The starting design is a 68-residue helical minibinder, modelled with its second helix lying against a bacterial putative 4-hydroxy-4-methyl-2-oxoglutarate aldolase.

The target: MSFEKYRARLEKLSSTNIADALDTYGLKGATYGIRPIWEGAGKIVGEAVTVKITAAGLTKGKNHLGVKAIDLAKPGDVIIIDNGGRLDTSCWGGILANGAKMKGINGVVIDGACRDVDDYVDIKFPVYSRGAVVATARGRIMEEATNVMIQFAGVQVRPGDIVFGDRSGVVVIPREKLEEVVVKAEELYEKEEAMVAEIRAGKSMLEVDNKYSYEKMLNK

The starting binder: VDFEALTDKELTEEIARLQRKNQRLEDRLANEPDKLSDAEYEAITQEVKALSVALWEGFKQWMHIKFN

Binder W56 rests among target V67, I70, D71, G99 and K103, and binder F59 covers target I95, N98, G99 and M102. Around them, the binder's I15 and L55 meet target M102, its M63 and F67 meet I95, its K49 meets P75, its S52 meets K103, and its K60 forms a salt bridge with D71.

All structures and outcomes here come from computed predictions and their comparison, not from measurement. Each candidate carries one replacement in the binder and is judged against the reference, the best design up to that point.

Does S52→D leave the target bound more firmly than the starting design does? No, far less firmly, by prediction. Serine lies against target K103, and with aspartate the binder has no reliable placement. An acid beside a lysine sounds attractive, but the charge may be costly to bury near the target's backbone carbonyls.

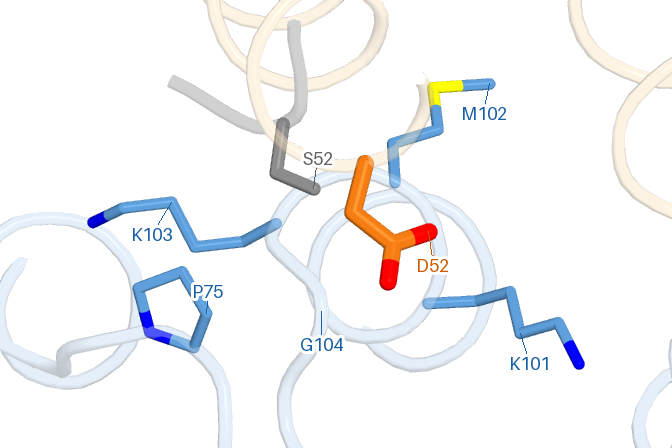
S52→D, with the old side chain gray, the new one orange, and target P75, K101, M102, K103 and G104 blue. These views use one predicted model apiece and draw its polar contacts as dashes; the text counts only contacts that most of the models share.

Does L55→F tend to improve or spoil binding? It is predicted to spoil it badly. Leucine sits against target M102, whereas the phenylalanine candidate finds no convincing bound arrangement. The larger, rigid ring may not fit the space beside the methionine.

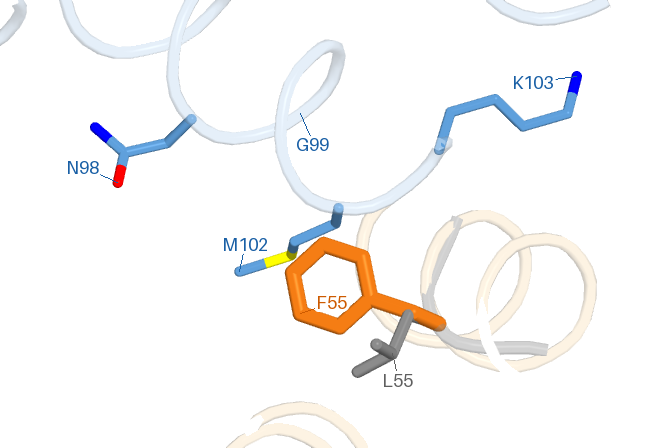
L55→F, laid onto the earlier design's pose, with target N98, G99, M102 and K103.

How does Q19→M change affinity for the target? The computed affinity falls sharply. This glutamine, on the first helix, only grazes target M102. Methionine might seem a natural partner for another methionine, but the complex becomes uncertain, and so faint an original contact does not explain so large a loss.

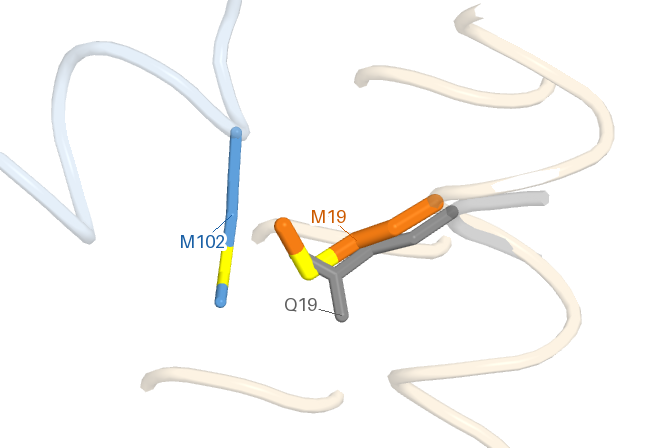
Q19→M beside target M102.

Does W56→Y weaken or strengthen the binder's grip? It greatly weakens the modelled grip. Tryptophan spans the target from V67 and I70 to G99 and K103 while hydrogen bonding to D71. With tyrosine, no dependable complex emerges, perhaps because the smaller ring cannot both fill that space and place its hydroxyl usefully.

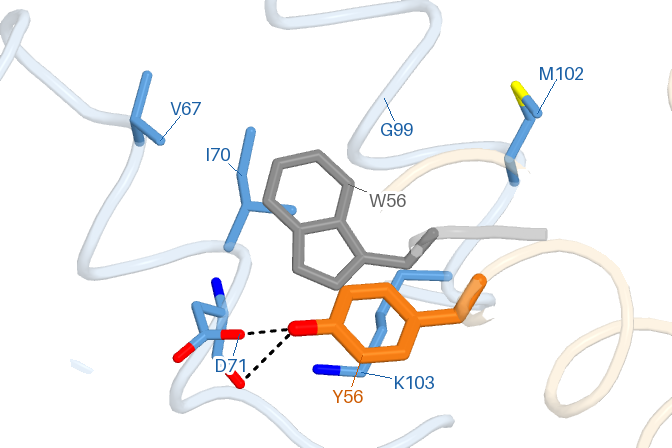
W56→Y among target V67, I70, D71, G99, M102 and K103.

Should we prioritize S52→Y when choosing binders to make? There is no particular reason to, as predicted binding is about the same. Tyrosine reaches beyond target K103 to P75 and G104, and binder Q19 settles against target M102, but binder K49 loses target P75. These changes may cancel, and the starting design remains the reference.

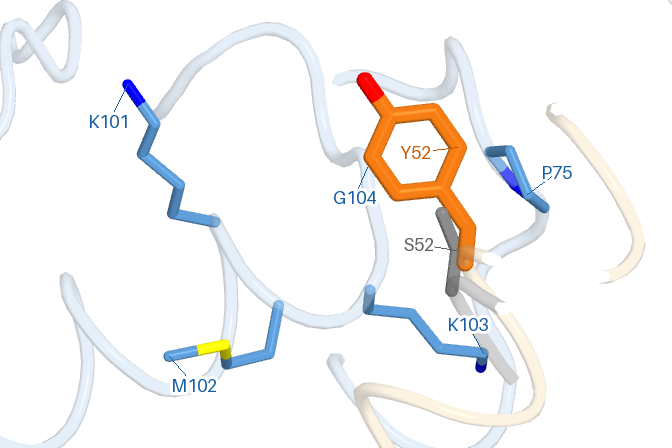
S52→Y with target P75, K103 and G104.

Is the target held more firmly with D8→P? Yes, more firmly in the prediction, and this candidate becomes the reference. Neither residue keeps a contact with the target, so the contacts do not explain the gain. Proline often suits the beginning of a helix and may steady the first helix here.

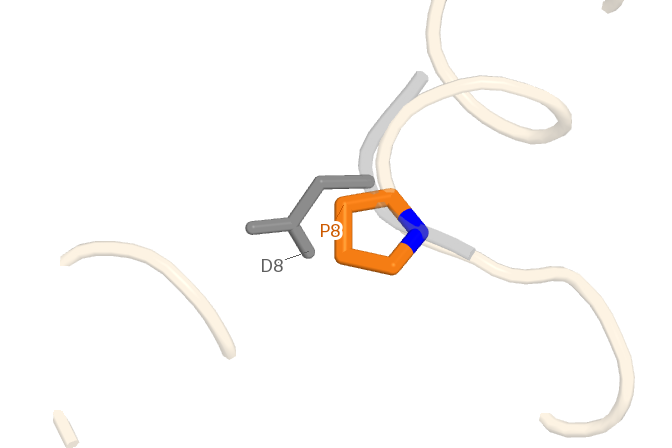
D8→P, with no target residue close enough to be drawn.

Is S52→H likely to improve binding or spoil it? It is expected to improve it, and H52 joins P8 in the reference. Where serine touches only target K103, histidine also meets P75 and G104 and hydrogen bonds to the backbone of M102 and G104. Binder Q19 gains contact with target M102, while binder V53 loses a contact it has with P75 in the preceding reference. Tyrosine covers the same surface without benefit, which suggests that the backbone bonds make the difference.

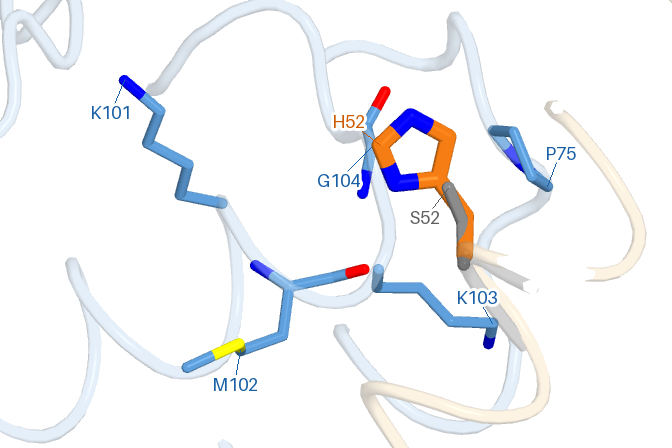
S52→H with target P75, M102, K103 and G104.

What does H52→Y do to affinity? It lowers the predicted affinity a great deal. Tyrosine still covers target P75, K103 and G104, but the backbone hydrogen bonds disappear, as does binder K49's contact with P75. A residue that matches serine can thus fall well short of histidine, probably because its hydroxyl cannot sit where the ring nitrogens do.

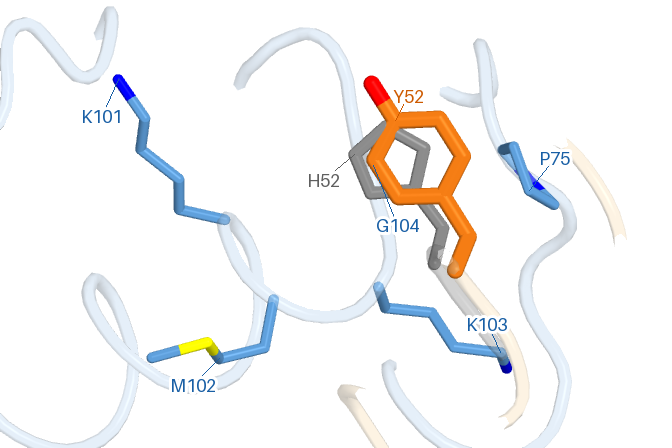
H52→Y with target P75, M102, K103 and G104.

Does E26→K loosen or tighten the grip? It tightens the computed grip, so K26 is carried forward with P8 and H52. Neither side chain at this first-helix position has a lasting partner on the target. Reversing the charge could alter longer-range electrostatics or the binder's own stability, but the contacts leave the cause open.

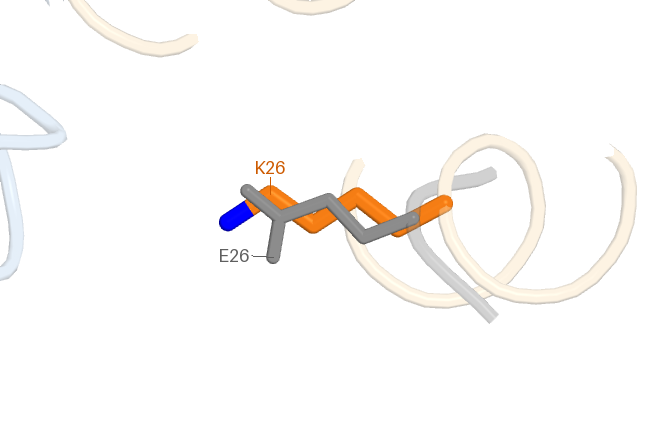
E26→K, with no target residue near enough to appear.

Does H52→S deserve priority among the binders to make? No, predicted binding falls. Serine retains target K103 but gives up P75, G104 and the backbone bonds. Binder Q19 and W56 also stop packing against target M102 and D71, respectively, and a new contact between binder M63 and target H64 apparently cannot compensate.

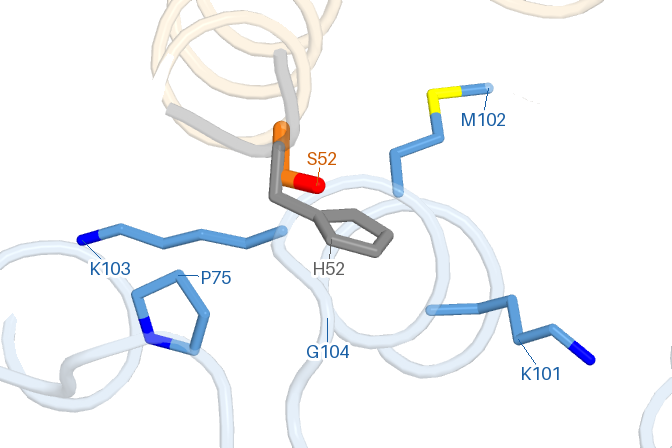
H52→S with target P75, M102, K103 and G104.

Does L55→N hold the target more firmly than the reference does? No, less firmly, as modelled. Asparagine touches target M102 just as leucine does, but a polar amide is presumably a poorer match for that greasy side chain. Taken with the phenylalanine result, this suggests that both size and hydrophobicity matter here.

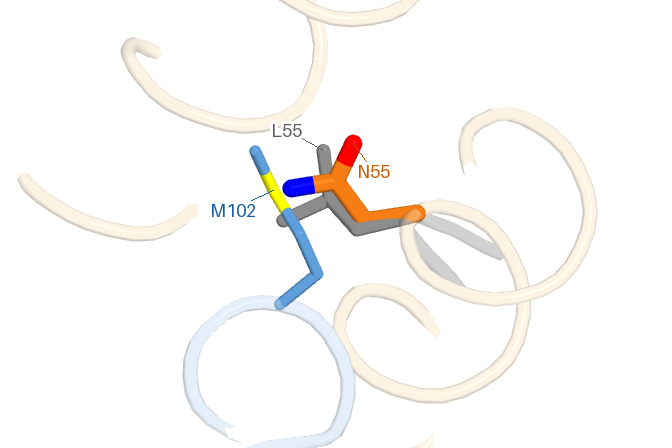
L55→N beside target M102.

Does V53→W tend to help or harm binding? It seems to do neither in the prediction, so valine stays. In the current reference valine again touches target P75, and tryptophan adds K103. That extra contact may be too peripheral to contribute much.

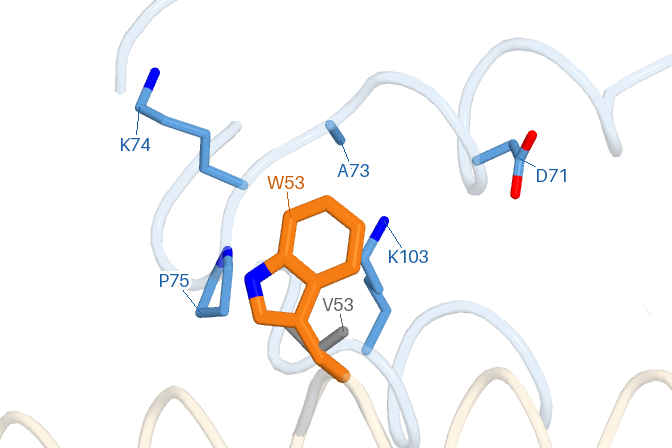
V53→W with target D71, A73, K74, P75 and K103.

How does H52→Y change affinity now that the binder carries K26? Expected affinity drops again, plainly though less steeply than before. Tyrosine keeps target P75, K103 and G104 but lacks the backbone bonds, and binder K49 again loses P75. The repeat supports the inference that covering this patch is not enough.

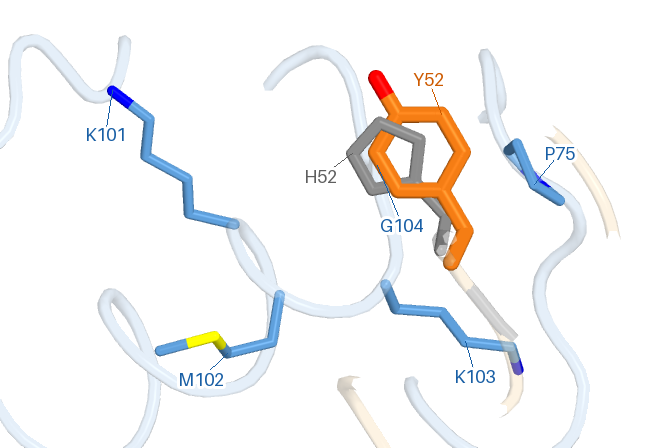
H52→Y beside target P75, K101, M102, K103 and G104.

Is the grip weaker or stronger with K60→N? It is predicted to be weaker. Lysine forms a salt bridge with target D71, while the shorter, neutral asparagine finds no regular partner. Binder E57 also ceases to lie near the like charge of D71, but any relief seems too small to repay the lost bridge.

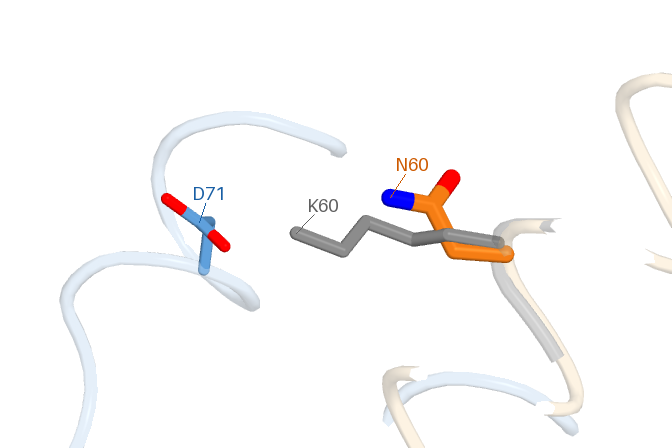
K60→N beside target D71.

Should W56→F move up our list? No, it belongs well down, because computed binding falls heavily. Phenylalanine retains target I70, D71, G99 and K103 and adds M102, but loses V67 and the hydrogen bond to D71. Binder F59 also loses target I95, and binder E57 no longer sits close to D71. As with tyrosine, a smaller aromatic ring seems unable to reproduce tryptophan's reach and bonding geometry.

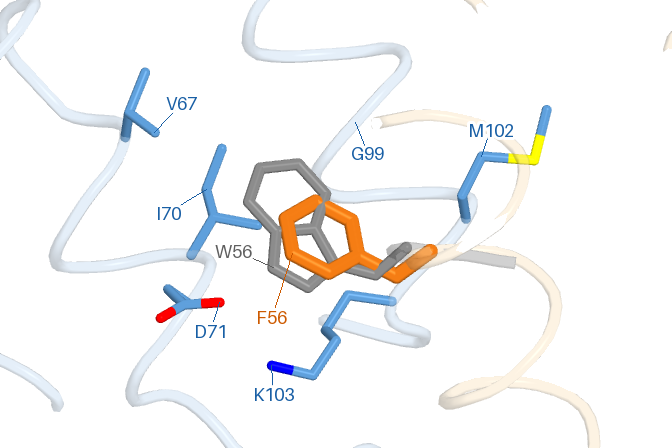
W56→F among target V67, I70, D71, G99, M102 and K103.

Does K9→E leave the target more firmly bound? No, about as firmly, by prediction, and the reference keeps lysine. Neither residue at this first-helix position engages the target consistently, which fits the indifference to its charge.

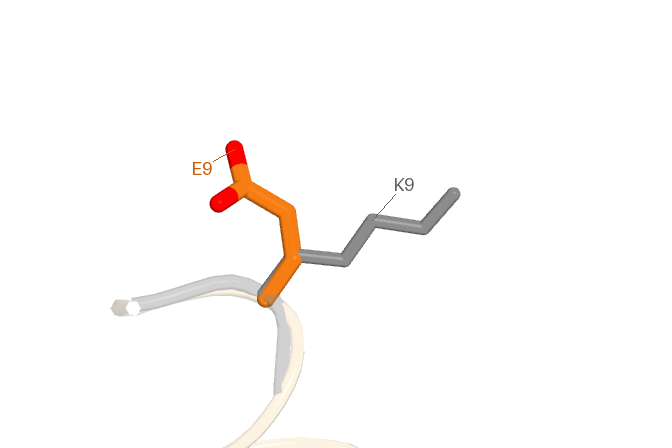
K9→E, with no target residue close enough to be shown.

Would H52→L improve or spoil binding? It is predicted to spoil it severely. Histidine fits against target P75, K103 and G104, whereas the leucine candidate cannot be placed with confidence. Leucine's side chain cannot hydrogen bond to the backbone, but serine and tyrosine stay docked without those bonds, so its branched, wholly nonpolar shape may be a further handicap.

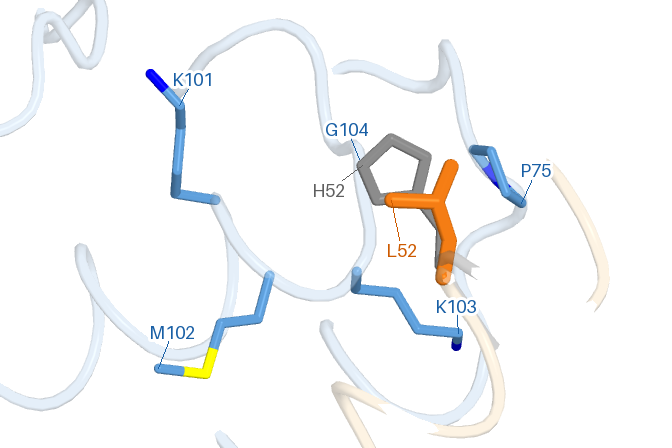
H52→L with target P75, M102, K103 and G104.

The best design overall combines D8→P, E26→K and S52→H. Its interface is modelled with confidence, and its predicted binding is far better than that of the starting design.

Its sequence: VDFEALTPKELTEEIARLQRKNQRLKDRLANEPDKLSDAEYEAITQEVKALHVALWEGFKQWMHIKFN

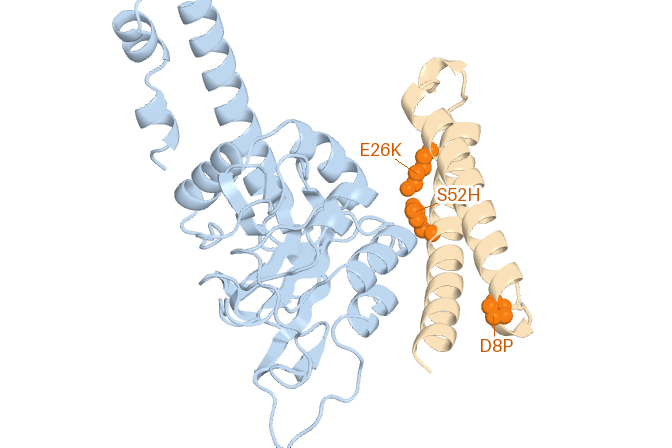
The whole final complex, with the target pale blue, the binder pale orange and the side chains that differ from the start as orange spheres.

What, then, does this target want from a binder? The predictions favor a helix presenting tryptophan at 56, to span the target's helices and hydrogen bond to D71, and histidine at 52, to bond to the backbone of target M102 and G104. They favor leucine at binder 55 and glutamine at 19, both against target M102, and lysine at 60 opposite target D71. Binder F59 also lies broadly across the site, though no candidate tests it. Away from the interface, binder P8 and K26 help for reasons the contacts do not reveal.

The predictions argue against smaller aromatics at binder 56, a bulky ring or polar amide at 55, methionine at 19 and loss of the salt bridge at 60. At 52, serine and tyrosine trail histidine, and aspartate and leucine are the ones most to avoid. Extra bulk, as with tyrosine in place of S52 or tryptophan at 53, adds contact without predicted benefit, so this surface appears to reward well-placed hydrogen bonds and a close fit more than coverage alone.